# Design review: an antibody Fv against an SRPBCC family protein

The target is an SRPBCC family protein from Roseobacteraceae.

Target sequence: MTKTSASVSFATHIDAPLDAVRAAVHDPAWSNWIPFLKSDTCHGDTAGSARVCVMAHPDPQLDGYELRETIVENDRDTGRFGYAIKNPPFPVENLGGVVTTEQTDNGVLAIWTAHFDADPAVLEEIRPMMVQSYHAAFQGLESHANKA

Starting Fv, with heavy (H:) and light (L:) chains each numbered sequentially: VH: DVQLQESGPSLVKPSQTLSLTCSVTGDSILLYYRSWIRKFPGNRLEYMGYVASEDSTEYNPSLKSRISITRDTSKNQYYLDLNSVTTEDTATYYCANKAGLYWGQGTLVTVSA VL: DIVLTQSPATLSVTPGNSVSLSCRASQSVESSVHWYQQKSHESPRLLIKYGSRRVSGIPSRFRGRGRGTRFRLSINSVETEDFGMYFCQQSFEDPPTFGGGTKLEIK

Here is the predicted structure of the unmutated complex.
């Protein structure tokens, strides 16, 4: 057995009002603020609802890839949004993630954590790509939340 | 530029093992699923299977007892072995990425006594 | 396995006319159908992914539509370079499967 449990996290403080940040995060249409999503189709906004996200990526093998997701949790009061991906584009299993937001003295603390099972070599290759993606997403979130 | 190229014998005798190599340049085979697909006379395509790691393979059930797809990431190559071939295995064999964006040029393998 | 049924098997057309090719799945595949063109002595070429998403560099005369079990590929104003085989393929469930193909030929 070569796959082991792994997680990847990225955290940053977002300089924007909590309510605006949470309005964006808890609306499943994340293509509104994530620069690496071309579009999404959401079939509800509660646990069990389906979401399809279309990637935008410089690698043609990932560009236009349709991520089929299930919303696992969407709790604006606690600032938690969780999802699971049925068809990951990499050889990983049980891929999902959670985004949390919390007001602090330094702004809104946003944390994106992905969890999955992967071969260690695969993990080491995708970890920096995932961190860079989450960093870019939270930059888009900050920009989006300040225009609202 | 991503390029895929099949290599191997063009003629195999019945009951032997058909062995092909896909050499990939311009892309690492570590992250993406790598496939073998064949086209029979009469233009029927069959997805034979794919590999991403030793534990991440999927084979067409019709071939599962005879097929093995493996890889060597240090050479950036992946391989098809099809055991116990018959004349019904005569086809053009393609390597491709699973997304279907990049294909090799194909190699005709004839199974004949 | 998910069976994809393409029709018609052969479609004869004069260049300049428009055509529509059909692909039906034995069960819902949501949007996970992809269309390939294969000309004589060439490798398959991906035209449309996920039912309707044209691959970069594919001419706008190629249009895909459909969801669930019914999919179509349209070619508006067929050009002489368009003749060849067309295949649909599903990626909803492993193993991926192909349709039997439609031959587009000059009338």
């Amino acid at each position: 057995m070569t796959k082991t449990s792994a997680s990847v996290s990225f955290a940053t403080h977002i300089d924007a009002p909590l309510d605006a940040v949470r309005a964006a995060v808890h609306d499943p249409a994340w293509s509104n603020w994530i620069p690496f999503l071309k579009s999404d189709t959401c079939h509800g906004d509660t646990a069990g609802s389906a979401r399809v996200c279309v990637m935008a990526h410089p690698d043609p093998q990932l560009d236009g890839y349709e991520l089929r997701e299930t919303i696992v949790e969407n709790d604006r009061d606690t600032g938690r949004f969780g999802y699971a991906i049925k068809n990951p584009p990499f050889p990983v299993e049980n891929l999902g993630g959670v985004v949390t937001t919390e007001q602090t003295d330094n702004g809104v603390l946003a944390i994106w954590t992905a969890h999955f099972d992967a071969d260690p070599a695969v993990l080491e290759e995708i970890r920096p790509m995932m961190v860079q993606s989450y960093h870019a997403a939270f930059q888009g979130l900050e920009s989006h939340a300040n225009k609202a | 530029d991503v390029q895929l190229q099949e290599s191997g014998p063009s003629l195999v005798k019945p009951s032997q093992t058909l062995s092909l190599t896909c050499s990939v340049t311009g892309d690492s085979i570590l992250l993406y699923y790598r496939s073998w697909i064949r086209k029979f006379p009469g233009n029927r395509l069959e997805y034979m299977g794919y590999v991403a790691s030793e534990d991440s393979t999927e084979y067409n059930p019709s071939l599962k007892s005879r097929i093995s797809i493996t890889r060597d990431t240090s050479k950036n190559q992946y391989y098809l072995d099809l055991n116990s071939v018959t004349t019904e295995d005569t086809a053009t064999y393609y390597c491709a990425n699973k997304a279907g964006l990049y294909w090799g040029q194909g190699t005709l393998v004839t199974v004949s006594a | 396995d998910i069976v994809l049924t393409q029709s018609p098997a052969t479609l004869s057309v004069t260049p300049g006319n428009s055509v529509s090719l059909s692909c039906r799945a034995s069960q819902s595949v949501e949007s996970s159908v992809h269309w390939y063109q294969q000309k004589s002595h060439e490798s398959p070429r991906l035209l449309i992914k996920y039912g309707s998403r044209r691959v970069s560099g594919i001419p706008s005369r190629f249009r895909g539509r459909g969801r669930g079990t019914r999919f179509r590929l349209s070619i508006n104003s067929v050009e002489t370079e368009d003749f060849g085989m067309y295949f649909c393929q599903q990626s909803f469930e492993d193993p991926p499967t192909f349709g039997g193909g439609t031959k587009l030929e000059i009338k």

All structures and binding outcomes here are computed predictions, not measurements.

## Design 1: H:L30A and H:N97S

Against the starting Fv, which is the first template, H:L30A with H:N97S likely loses on binding. In the template, H:L30 in CDR-H1 rests against target helix residues A121, V122 and E125, while H:N97 in CDR-H3 hydrogen-bonds to target Q61. The variant cannot be placed reliably on the target. Both replacements are shorter and may fall short of these partners, but their effects cannot be separated. Neither is kept.

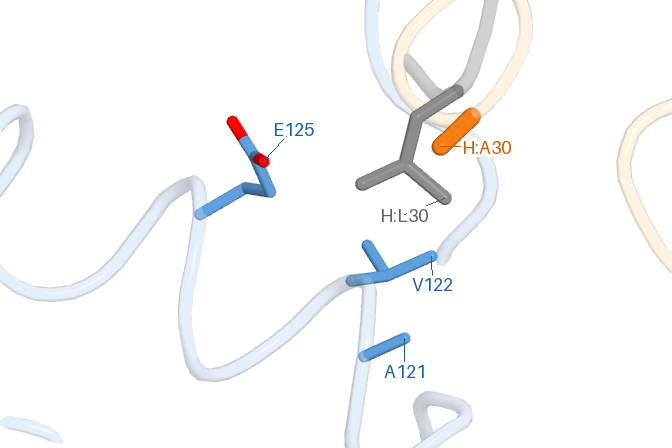
H:L30A beside target A121, V122 and E125, with the old side chain gray, the new one orange and target residues blue. Dashes in these pictures mark polar contacts in a single prediction; the text counts only contacts that most of the models share.

## Design 2: H:Y32N and L:Y50R

Under H:Y32N and L:Y50R, predicted affinity for the target goes down. H:Y32 in CDR-H1 hydrogen-bonds to target D59 and lies against Q61, L62 and F90. L:Y50 in CDR-L2 contacts target Y65 and E66. No dependable complex emerges for the variant, so lost aromatic packing at either site is only a plausible explanation. Both tyrosines stay.

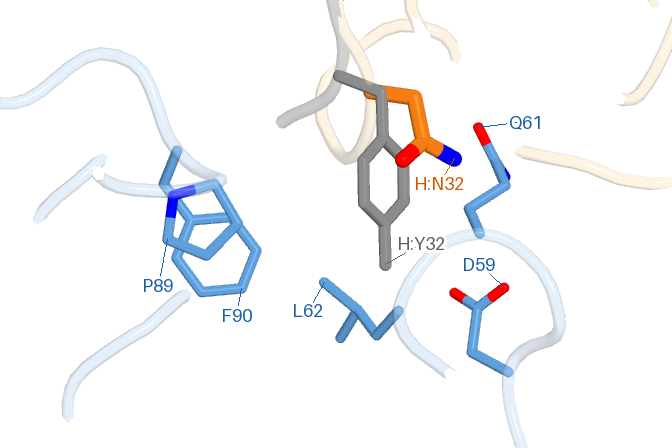
H:Y32N, overlaid on the template's pose, with target D59, Q61, L62 and F90.

## Design 3: H:A99P

The H:A99P variant is predicted to bind more strongly than the template. Alanine at this CDR-H3 position has no steady target contact, and proline only grazes target Q61. Elsewhere, H:Y33 gains a hydrogen bond to the backbone of target F90. Because proline restricts backbone motion, the benefit may come from settling the loop into a useful shape. This design becomes the template.

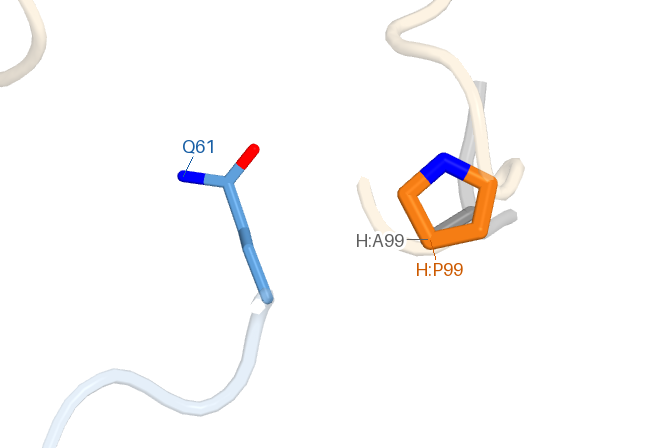
H:A99P beside target Q61.

## Design 4: L:Y50G

Against the template, L:Y50G likely loses heavily on binding. Glycine removes the ring that lies against target Y65 and E66, and the model no longer settles on a binding position. This single change shows that the position matters, probably through its packing, although glycine may also loosen CDR-L2. The template stands.

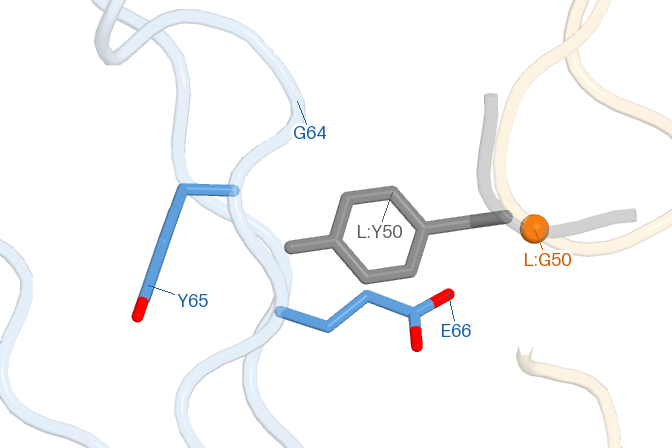
L:Y50G beside target G64, Y65 and E66.

## Design 5: H:N97S and L:Y50H

With H:N97S and L:Y50H, predicted affinity falls sharply. The changes affect the hydrogen bond to target Q61 and the packing against target Y65 and E66, respectively. Serine has less reach than asparagine, and histidine is smaller and more polar than tyrosine, but the modelled complex is too uncertain to show which matters. Both are dropped.

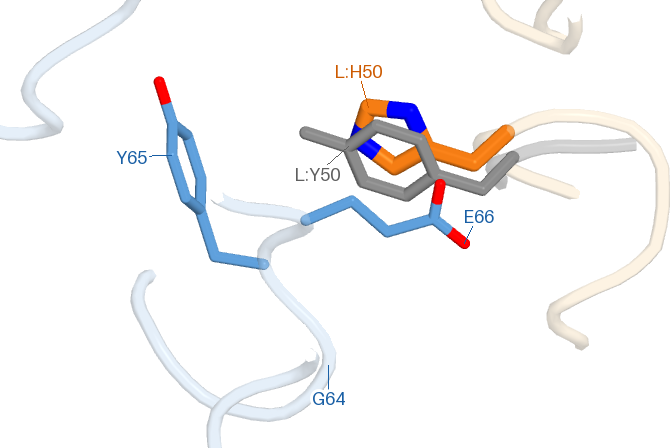
L:Y50H, overlaid on the template's pose, with target G64, Y65 and E66.

## Design 6: H:Y32W and H:E54W

For the variant carrying H:Y32W and H:E54W, computed binding is far weaker than the template's. H:E54 in CDR-H2 has no steady contact to lose, whereas H:Y32 fits among target D59, Q61, L62 and F90. Tryptophan lacks the tyrosine hydroxyl and may crowd that site. With no trustworthy placement, however, added bulk at H:54 remains a possible cause too. Neither change is kept.

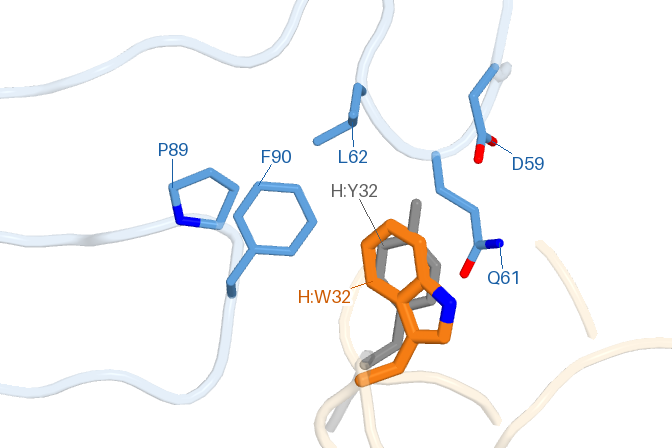
H:Y32W among target D59, Q61, L62, P89 and F90.

## Design 7: L:S31K

Compared with the template, L:S31K likely loses by a wide margin on binding. The CDR-L1 serine hydrogen-bonds to target E66, while lysine makes only glancing contact with it. Opposite charges do not guarantee a salt bridge: the geometry here seems to suit a short hydroxyl side chain better than a long, flexible one. Serine stays.

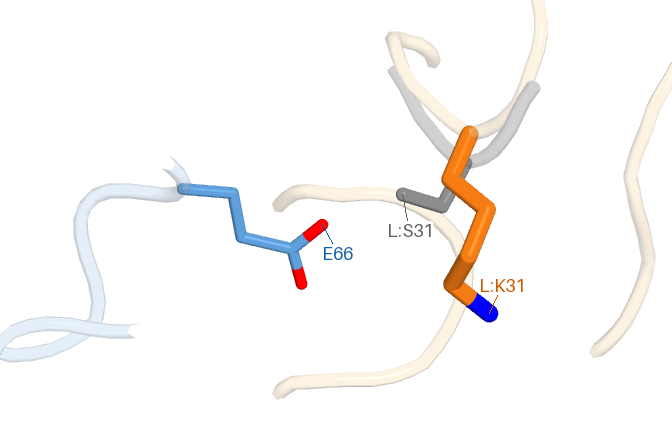
L:S31K beside target E66.

## Design 8: H:A52F

Under H:A52F, modelled affinity drops steeply. The alanine methyl group in CDR-H2 sits against target P91, and the phenylalanine variant finds no convincing bound arrangement. A broad, rigid ring may be hard to accommodate so close to this target loop. The change is discarded.

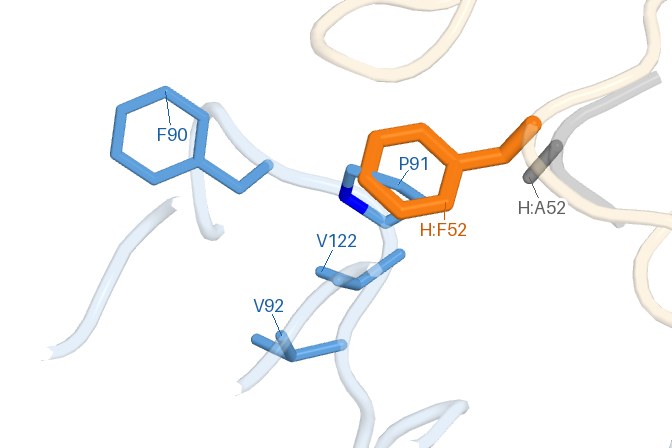
H:A52F, overlaid on the template's pose, with target F90, P91, V92 and V122.

## Design 9: H:S56A and H:N97T

The variant with H:S56A and H:N97T is expected to bind more weakly than the template. H:S56 in CDR-H2 brushes target K3 and E93, and alanine retains only the faint K3 contact. H:T97 hardly reaches target Q61 and loses the hydrogen bond. H:L31 gains packing with target I126, but H:L30 loses its packing with target E125, as does H:Y32 with target F90. The missing Q61 bond is a plausible cause, though it is not isolated. The template stands.

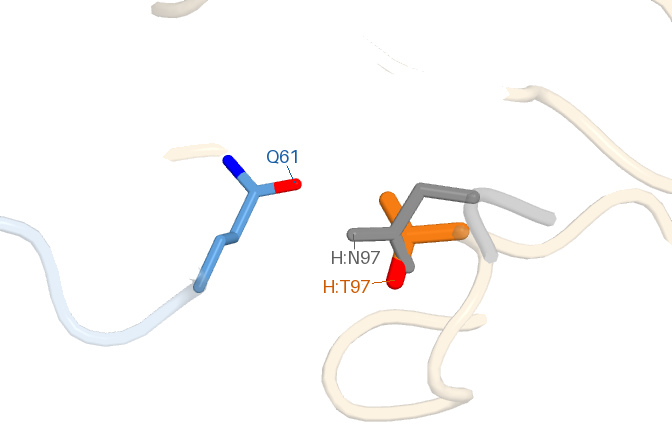
H:N97T beside target Q61.

## Design 10: L:Y50E

Against the template, L:Y50E likely loses a great deal of binding strength. It replaces the ring lying on target Y65 and E66 with an acidic side chain, and the resulting complex is poorly defined. Lost packing and repulsion from target E66 are both reasonable inferences. Tyrosine stays.

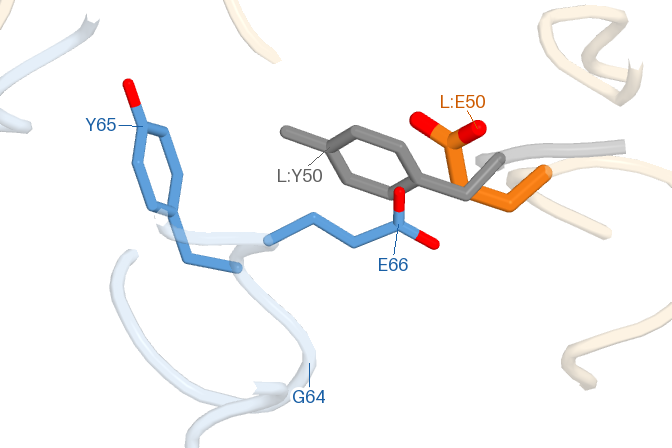
L:Y50E beside target G64, Y65 and E66.

## Design 11: H:L31N and H:Y32N

With H:L31N and H:Y32N, predicted affinity goes down sharply. In the template, H:L31 contacts target F90 and E125, and H:Y32 spans target D59, Q61, L62 and F90. Small polar amides probably strip CDR-H1 of useful packing surface, but no reliable structure confirms this or divides the blame. Both changes are dropped.

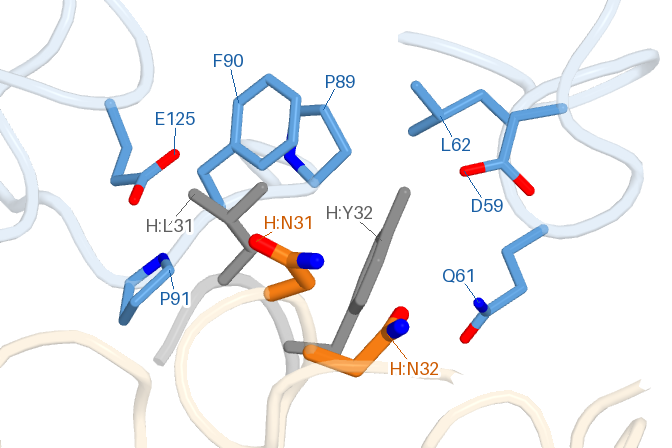
H:L31N and H:Y32N, overlaid on the template's pose, with target D59, Q61, L62, F90 and E125.

## Design 12: H:L31R

The H:L31R variant's computed binding is stronger than the template's. Where leucine rests against target F90 and E125, arginine forms a salt bridge with E125 and packs against target M129. Its long side chain appears to suit this helix by offering a complementary charge while retaining some nonpolar surface. H:L31R joins H:A99P in the template.

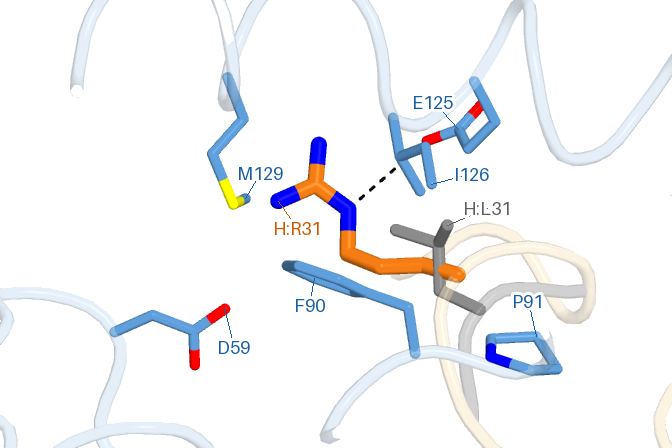
H:L31R with target F90, E125, I126 and M129.

## Design 13: H:A52K and H:L101V

Against the template, H:A52K with H:L101V likely wins on binding. Lysine trades alanine's packing against target P91 for light contact with P91 and E93. In CDR-H3, valine keeps leucine's contacts with target P60 and Q61. Elsewhere, H:Y32 gains packing with target D59 and H:S53 with target K3, and the H:E54 backbone hydrogen-bonds to target D119, while H:S56 loses a hydrogen bond to target E93.

The gain may come from these surrounding adjustments, and neither change can take sole credit. Lysine can perhaps bend aside where phenylalanine cannot. Both changes enter the template.

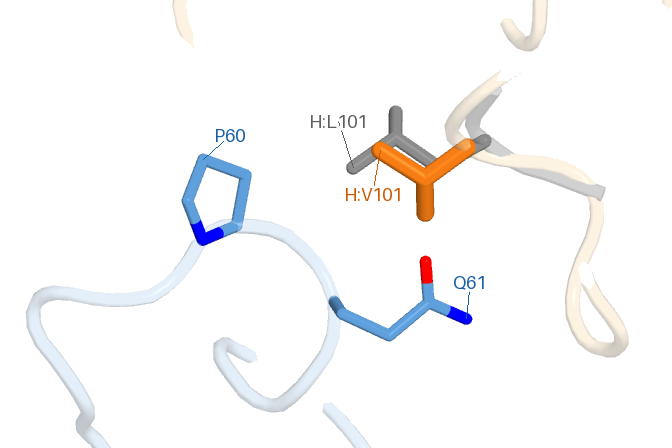
H:L101V beside target P60 and Q61.

## Design 14: H:D55E and L:Y50D

Under H:D55E and L:Y50D, expected affinity goes down. In CDR-H2, the longer glutamate turns marginal contact with target M1 and T2 into packing and a hydrogen bond to the T2 backbone. L:D50 forms a salt bridge with target R68, but gives up target Y65 and brings its negative charge against E66. L:F92 also loses its packing with target R68. These light-chain costs seem to outweigh the new contacts. Neither change is kept.

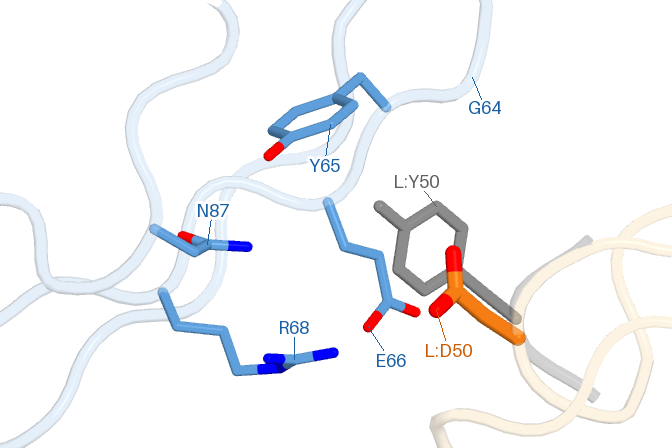
L:Y50D with target Y65, E66, R68 and N87.

## Design 15: H:Y33L and H:D55F

For the H:Y33L and H:D55F variant, predicted binding is on par with the template's. H:Y33 in CDR-H1 lies along target P89, F90 and P91 and hydrogen-bonds to the F90 and V92 backbone. Leucine keeps only the F90 and P91 packing. H:F55 replaces aspartate's faint contacts with packing against target T2, K3, D117 and A118. Nearby, H:S53 shifts from target K3 to E93, and H:E54 exchanges its hydrogen bond to target D119 for packing. Gains in CDR-H2 may offset losses at H:33. The template is unchanged.

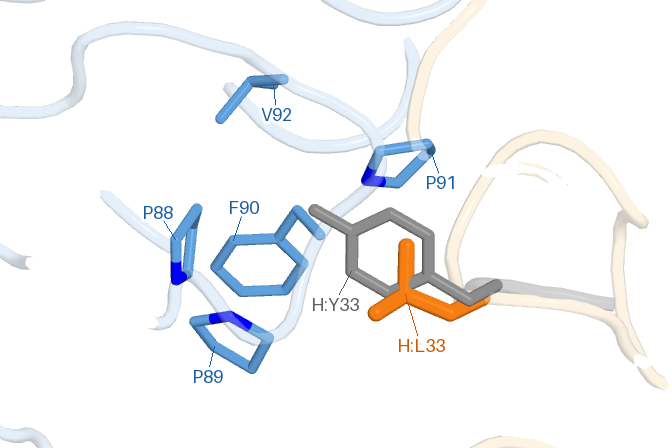
H:Y33L beside target P88 through V92.

## Design 16: H:Y33G and L:Y50Q

Relative to the template, H:Y33G with L:Y50Q likely loses heavily on binding. Glycine removes the side chain that engages target P89 through V92, and glutamine replaces the ring against target Y65 and E66. The Fv has no clear modelled position, which fits weakened packing at either site or both. The changes are discarded.

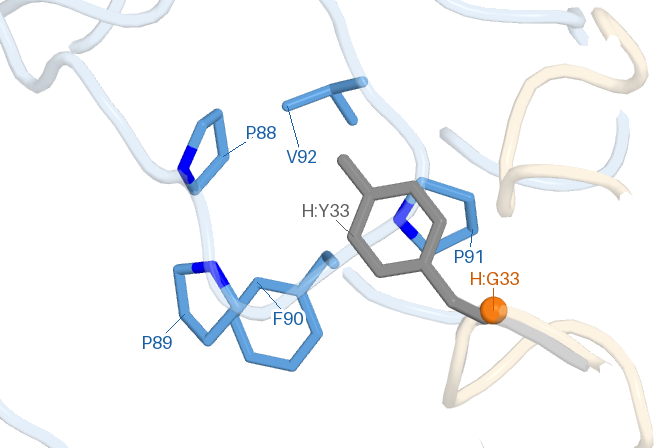
H:Y33G, overlaid on the template's pose, with target P88 through V92.

## Design 17: L:Y50H

Under L:Y50H alone, predicted affinity holds about steady. Histidine preserves tyrosine's packing against target Y65 and E66 and adds a hydrogen bond to the E66 backbone, suggesting that a flat ring is the useful feature. This also points toward H:N97S as the liability in design 5, although the templates differ. With no clear gain, tyrosine stays.

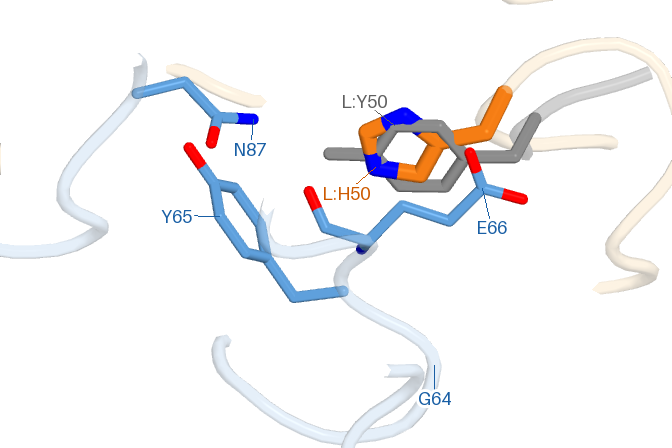
L:Y50H with target G64, Y65, E66 and N87.

## The resulting Fv and what the target favors

The best overall is design 13, which carries H:L31R, H:A52K, H:A99P and H:L101V. It is predicted to bind far better than the starting Fv, and its interface is modelled with confidence.

Final sequence: VH: DVQLQESGPSLVKPSQTLSLTCSVTGDSILRYYRSWIRKFPGNRLEYMGYVKSEDSTEYNPSLKSRISITRDTSKNQYYLDLNSVTTEDTATYYCANKPGVYWGQGTLVTVSA VL: DIVLTQSPATLSVTPGNSVSLSCRASQSVESSVHWYQQKSHESPRLLIKYGSRRVSGIPSRFRGRGRGTRFRLSINSVETEDFGMYFCQQSFEDPPTFGGGTKLEIK

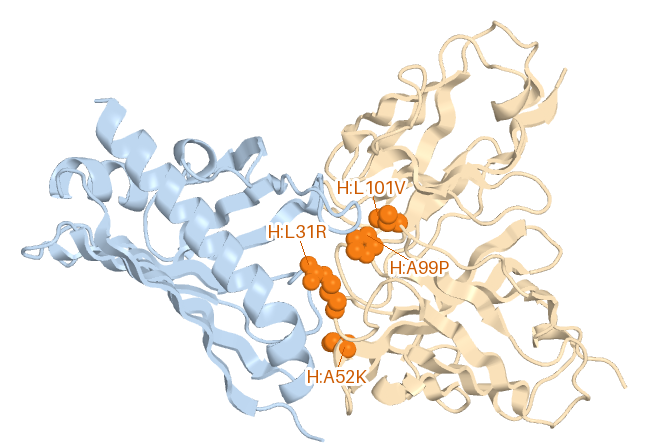
The final complex, with the target pale blue, the binder pale orange and side chains that differ from the start as orange spheres.

Around target D59 through L62, the predictions favor tyrosine at H:32 and asparagine at H:97 for hydrogen bonding, although the evidence for both comes from paired changes. Proline suits H:99, where the final model shows a backbone hydrogen bond to target Q61 and packing against Y65. An aliphatic residue at H:101 covers target P60 and Q61.

At the target helix, the models favor leucine at H:30 and arginine at H:31. The arginine's salt bridge to target E125 appears only as packing in the final model, so that pairing is uncertain. Target F90 and P91 appear to want a substantial side chain at H:33, either tyrosine or, alongside H:D55F, leucine. H:52 accommodates alanine or, alongside H:L101V, lysine.

On the light chain, the predictions favor tyrosine or histidine at L:50 against target Y65 and E66, and serine at L:31 to hydrogen-bond with E66. L:K49, L:R53 and L:F92 also contact the target but remain untested.

The predictions argue most directly against glycine or glutamate at L:50, lysine at L:31 and phenylalanine at H:52. Paired changes also caution against aspartate at L:50, glycine at H:33, and replacing H:Y32 or H:N97.